User: The target is the helix-turn-helix domain protein from Oscillospiraceae.

Target sequence: MKEVKSNVITGKEFKEIREYKGLSLRDVAKFCDVSPQLIGQIEQGKKYFTENNYQQIIDAMNLATVAKASGELEKHKGIKLTTNK

Starting nanobody: QVQLVESGGGLVQAGGSLRLSCAASESISSIYAMGWFRQAPGPEREFVATILIDRDRTYYRNSVKGRFTISRDNAKNTVYLQMNNMKPEDTAVYYCAATKEPALNPPGFFSYWGQGTQVTVSS

A model of the two together, with the target as the first chain:
Amino acid sequence: MKEVKSNVITGKEFKEIREYKGLSLRDVAKFCDVSPQLIGQIEQGKKYFTENNYQQIIDAMNLATVAKASGELEKHKGIKLTTNK
Amino acid sequence: QVQLVESGGGLVQAGGSLRLSCAASESISSIYAMGWFRQAPGPEREFVATILIDRDRTYYRNSVKGRFTISRDNAKNTVYLQMNNMKPEDTAVYYCAATKEPALNPPGFFSYWGQGTQVTVSS
Repeated sequence: MKEVKSNVITGKEFKEIREYKGLSLRDVAKFCDVSPQLIGQIEQGKKYFTENNYQQIIDAMNLATVAKASGELEKHKGIKLTTNK
Repeated sequence: QVQLVESGGGLVQAGGSLRLSCAASESISSIYAMGWFRQAPGPEREFVATILIDRDRTYYRNSVKGRFTISRDNAKNTVYLQMNNMKPEDTAVYYCAATKEPALNPPGFFSYWGQGTQVTVSS
């Protein structure tokens, strides 16, 4: 049997990198189908990266990095939210 | 070390089209992501488009979505930016960028940059 996960970063490593880059969980979640809550649970070790979500979440962090550097991250452009109650 | 060389810049009339090329000095199949940025006169370089090479996943700045297309040709080690329906506000120096690994490293995402190519859109 082959130990196949040797190149997968841990949730803790993901959190360290994300925070180093100044990205919120919501920033990352804008670029994948995974909720910020689930990403946070993976970071805390309460859930794990799966084959179905790992690459998607990694790609999302990289795209969020690009968006932050270009100034497009702080707001969802073209989205107007009703916050008045 | 990856060297990137842009070409295809020039003068185009509003509503016209232009295709930029970015040739990499090594196989782009070994490159995680490539992208295009642009800088008009002023301090800020803005994101235009990116492609995750292996996954063939693309993302665009909202203002160019539907007008610009990023693509790759692995055989030529080249990434393209097809720019259609161009507008005067697209005038800028366009930079190709690349990273060989997921963005785990400061200074924060793309590690390799080309010299830039000027694109000017006249009315």

Expert: All structures and binding outcomes here are computed predictions rather than measurements.

User: Numbering sequentially along each chain, what do A103->L and G108->S in the nanobody's CDR3 do?

Expert: The starting design has no reliable placement on the target, so neither old residue has known contacts. Computed binding goes up, and this variant becomes the current lead. L103 rests against target I9 and I58, while S108 makes no lasting contact. Leucine probably suits that hydrophobic patch, though the pairing prevents crediting either mutation alone.

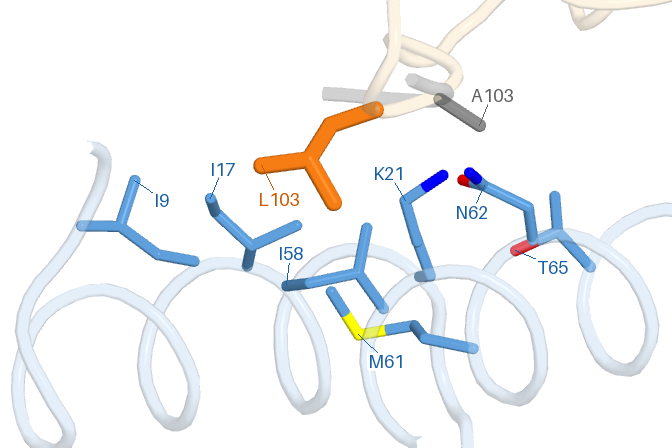
A103->L is shown near target I9 and I58, with the old side chain gray, the new one orange and target residues blue. In every panel, a dashed line is a polar contact in that particular model; only those that persist from model to model count as bonds in the text.

User: What about F109->Q, also in CDR3?

Expert: F109 lies against target T65 and A69. The variant comes out behind in the prediction and is dropped. It has no dependable binding position, perhaps because a polar amide suits this largely nonpolar surface poorly.

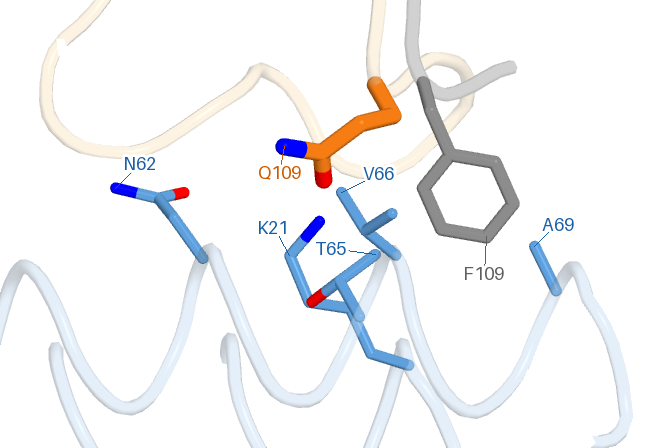
F109->Q is shown with target T65, V66 and A69.

User: And Y32->L in CDR1, together with L103->I?

Expert: Y32 hydrogen-bonds to target D59 and N62 and leans on the latter, while L103 touches target I9 and I58. The modelled interaction gets much weaker, so the current lead stays. No clear placement emerges. Leucine cannot make tyrosine's side-chain hydrogen bonds, and isoleucine branches closer to the backbone; either could matter.

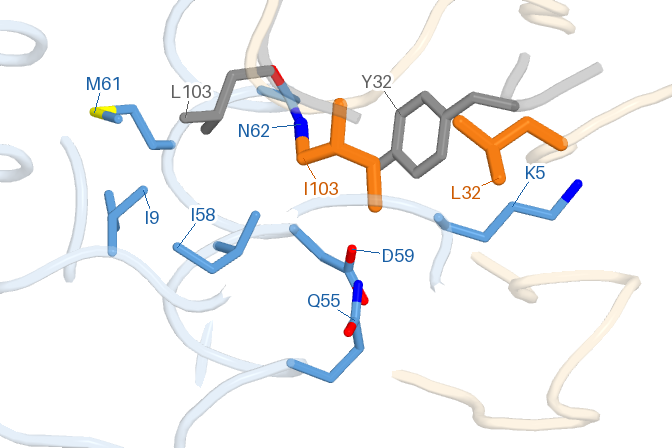
Y32->L and L103->I are shown with target I9, I58, D59 and N62.

User: Suppose CDR3 takes L103->S and L104->D.

Expert: Beside L103's hydrophobic contacts, L104 sits against target N62, and its backbone hydrogen-bonds to target K21 and N62. The pair is predicted to be very harmful and is discarded. The nanobody finds no settled position, plausibly because two greasy side chains give way to ones that prefer water.

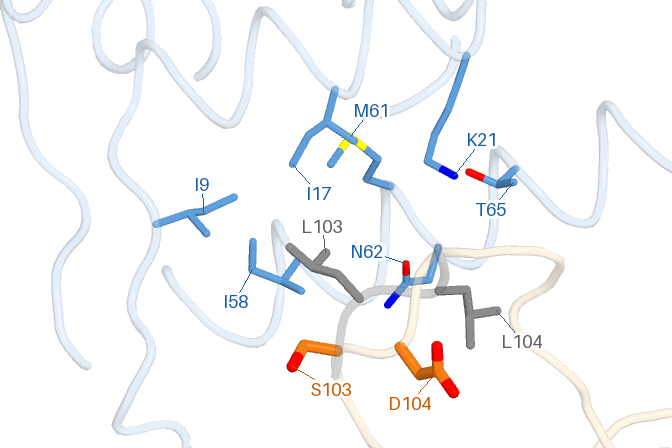
L103->S and L104->D are shown with target I9, K21, I58 and N62.

User: How does F109->I fare?

Expert: This replaces the ring touching target T65 and A69. Computed binding is essentially unchanged, and the current lead keeps F109. I109 contacts target T65 and V66, while the nanobody's framework N62 stops resting on target E72. A nonpolar side chain seems adequate here without being aromatic.

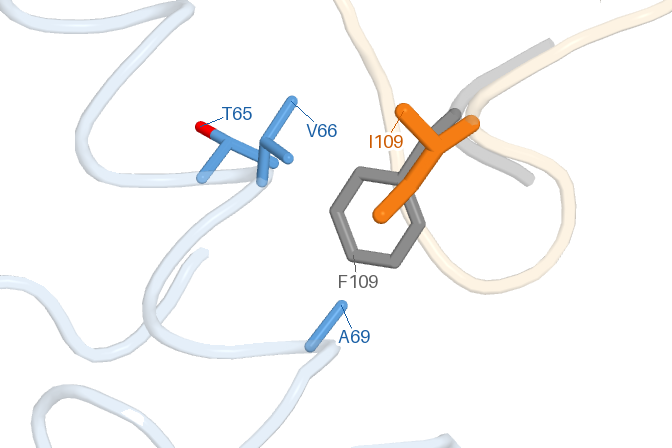
F109->I is shown with target T65, V66 and A69.

User: What happens with L52->H in CDR2?

Expert: L52 nestles against target D59 and L63. The variant is predicted to bind far more weakly and is set aside. Its placement is uncertain; a flat, polar histidine may fit poorly against the target's leucine.

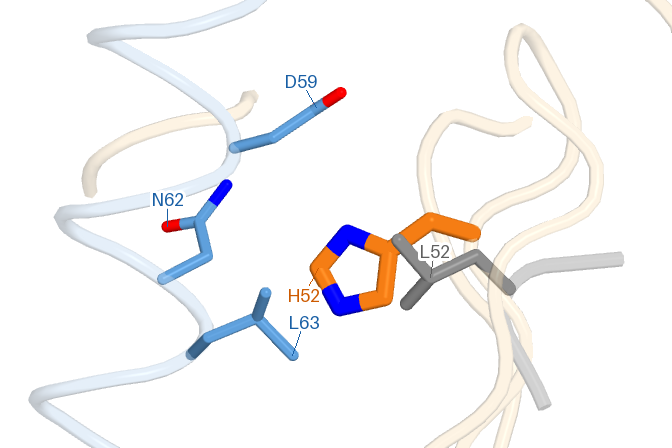
L52->H is shown with target D59, N62 and L63.

User: How about Y32->V with F110->L?

Expert: Y32 supplies hydrogen bonds to target D59 and N62, whereas F110 in CDR3 has no consistent target contact. Computed binding goes down sharply, and neither mutation is kept. No trustworthy arrangement remains. Losing tyrosine's bonds is a likely cause, but F110 could also matter indirectly.

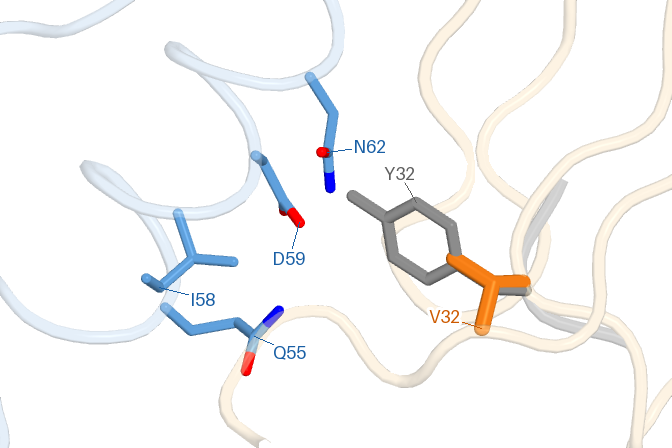
Y32->V is shown near target D59 and N62, with the variant overlaid on the earlier design's pose.

User: And Y32->H with R57->K?

Expert: Y32 bonds to target D59 and N62, and R57 in CDR2 hydrogen-bonds to the backbone of target F31. This variant falls far behind in the prediction, leaving the current lead in place. It has no reliable placement. Histidine keeps a ring and lysine a positive charge, so exact reach and geometry may matter at one or both positions.

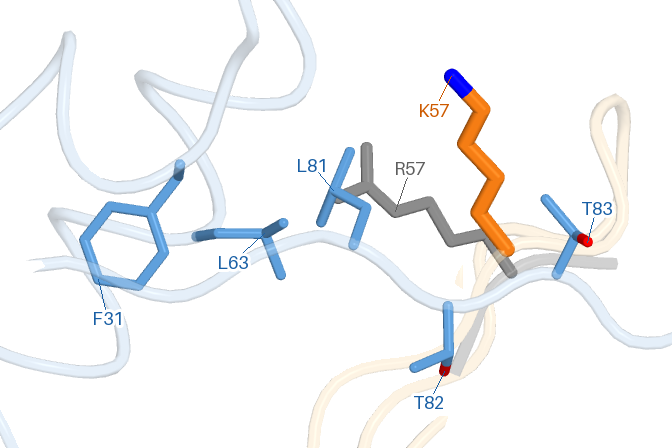
R57->K is shown with target F31 and L63.

User: What does F109->L do?

Expert: The current lead still has F109 against target T65 and A69. With leucine, the modelled interaction gets stronger, making this the current lead. L109 meets target V66, and CDR2 gains contacts, R57 against target F31 and Y59 against target V66. Leucine's shape may let the nanobody seat better than either phenylalanine or isoleucine does.

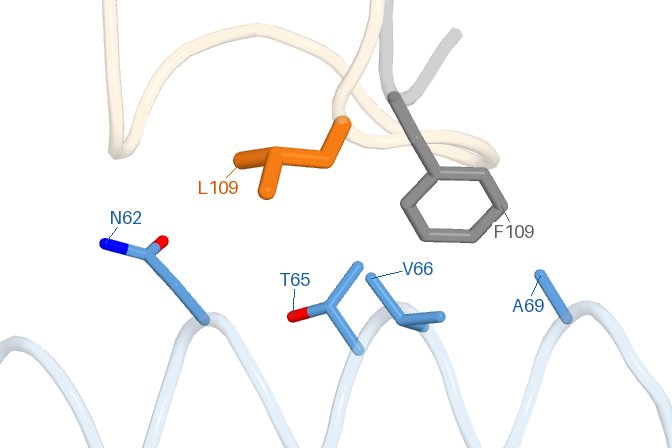
F109->L is shown with target T65, V66 and A69.

User: What about F110->Y next door?

Expert: F110 makes no sustained contact with the target. The mutation is predicted to be strongly harmful and is not retained. Y110 only grazes target V66, and R57 no longer lies against target F31. These small contact changes do not explain so large a drop.

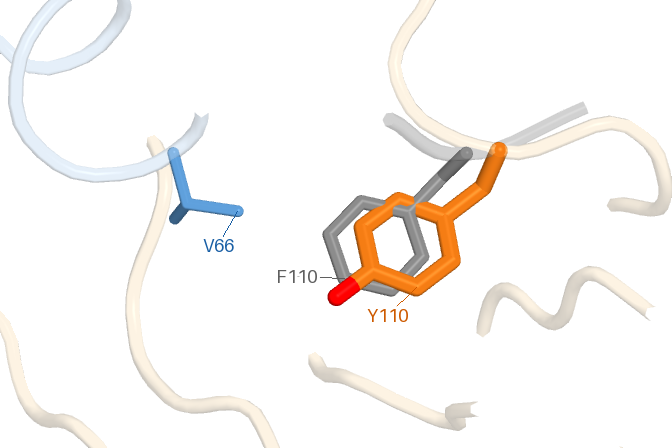
F110->Y is shown with target V66.

User: How does L103->P turn out?

Expert: In the current lead, L103 rests on target I58. Computed binding goes down steeply, so leucine stays. The variant lacks a well-defined position. Proline has less hydrophobic reach and constrains the backbone, which could disturb the neighbouring hydrogen bonds of CDR3.

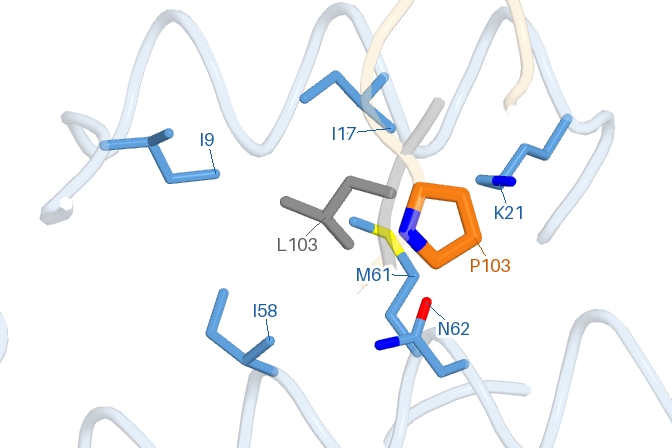
L103->P is shown near target I9 and I58, with the variant overlaid on the earlier design's pose.

User: Suppose CDR3 gets N105->K and L109->I.

Expert: N105 just brushes target K21, and L109 touches target V66. The variant is predicted to bind much more weakly and is dropped. Both new residues keep those contacts, but the nanobody shifts and R57 stops lying against target F31. Repulsion between the two lysines may contribute, though isoleucine also trails leucine at 109 in the earlier single mutations.

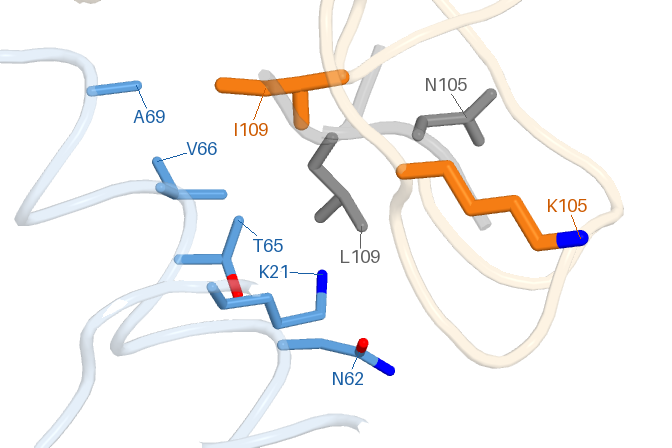
N105->K and L109->I are shown with target K21 and V66.

User: And I53->W in CDR2, with L103->G?

Expert: I53 has no regular target partner, while L103 contacts target I58. The modelled interaction gets far weaker, and the current lead stands. No convincing placement appears. Glycine removes the hydrophobic side chain and may loosen the loop, although the bulky tryptophan could share the blame.

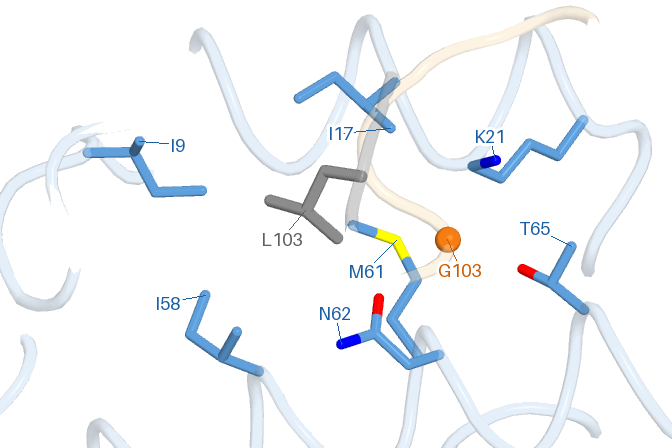
L103->G is shown with target I9, I58 and M61.

User: What about R57->S alone?

Expert: R57 hydrogen-bonds to the backbone of target F31 and lies along target F31 and L63. Serine comes out behind in the prediction, so arginine remains. S57 touches target L81 instead, and the nanobody's R55 gains contact with target Q56. These apparently fail to replace what the long arginine provides.

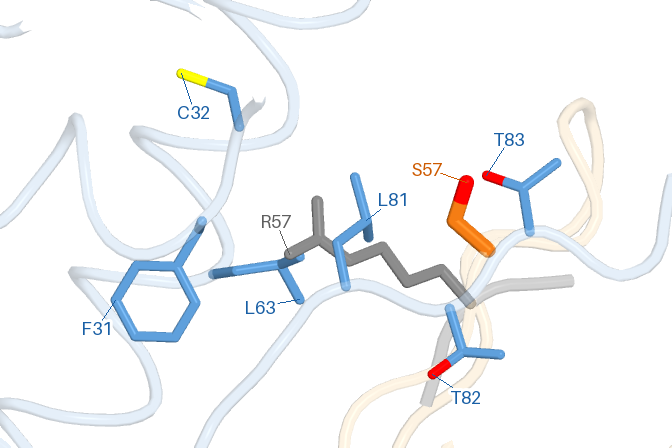
R57->S is shown with target F31, L63 and L81.

User: How does Y59->T in CDR2 do?

Expert: Y59 spans target F31, V66 and A67. The mutation is predicted to be very harmful and is rejected. The nanobody's placement becomes uncertain, probably because threonine is too small to cover that hydrophobic patch.

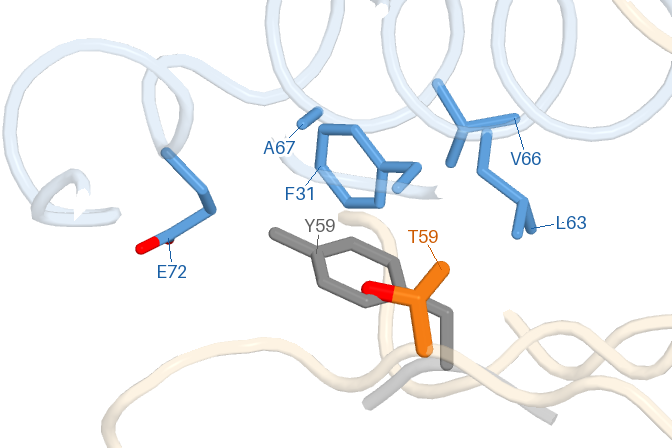
Y59->T is shown with target F31, V66 and A67.

User: And R55->S, in the same loop?

Expert: R55 lies against target Q55 and D59 and forms a salt bridge with the latter. The variant is predicted to bind more tightly and becomes the current lead. S55 hydrogen-bonds to target D59, and the nanobody shifts: N105 gains a hydrogen bond to target K21, while R57 loses its side-on contact with target F31. The smaller residue may permit a fit worth more than the salt bridge.

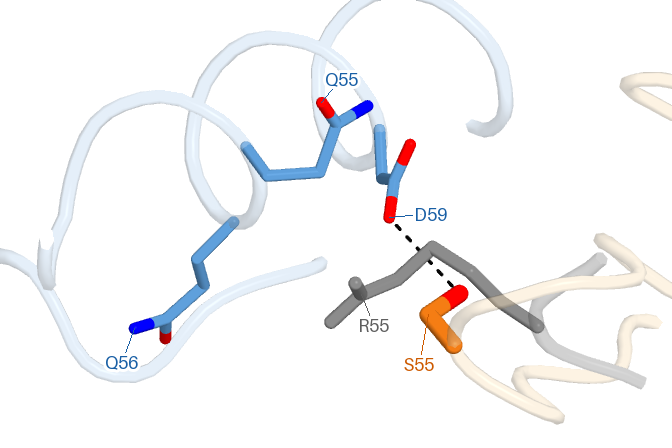
R55->S is shown with target Q55, Q56 and D59.

User: Which design is best overall?

Expert: That last variant, carrying R55->S, A103->L, G108->S and F109->L. It comes out far ahead of the start in the prediction, with moderate confidence in its interface.

Final sequence: QVQLVESGGGLVQAGGSLRLSCAASESISSIYAMGWFRQAPGPEREFVATILIDSDRTYYRNSVKGRFTISRDNAKNTVYLQMNNMKPEDTAVYYCAATKEPLLNPPSLFSYWGQGTQVTVSS

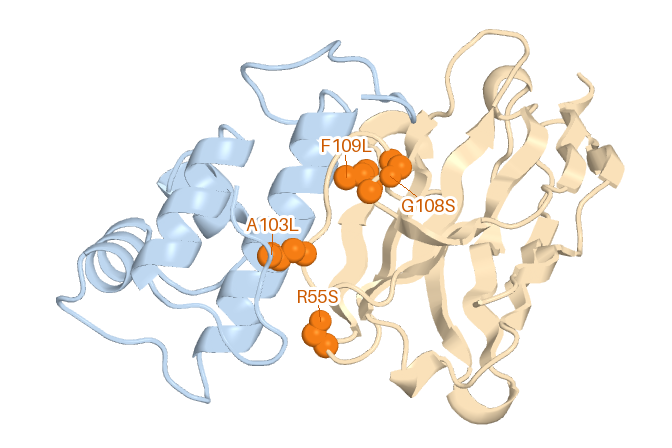
The final complex shows the target in pale blue, the nanobody in pale orange and side chains that differ from the start as orange spheres.

User: What does this target want from a binder?

Expert: The predictions favor hydrophobic cover along the target's helical surface. That means leucine at binder position 52 against target L63, a large ring at 59 over target F31, V66 and A67, and leucine at 109 against target V66 and A69. Leucine is also favored at 103, although its contact with target I58 is seen only in earlier leads. Binder F47 and P106 add contacts but are never varied.

The favored polar contacts centre on target D59, N62 and K21. Binder Y32 bonds to the first two, a small S55 to target D59, and N105 to target K21, while the backbone of P102 and L104 anchors CDR3 at target N62. Arginine at binder 57 reaches the backbone of target F31.

The predictions argue against histidine at binder position 52, serine at 57, threonine at 59, proline at 103, glutamine at 109 and tyrosine at 110. Replacing Y32, putting aspartate at 104 or placing lysine opposite target K21 also looks risky, though that evidence comes only from paired mutations.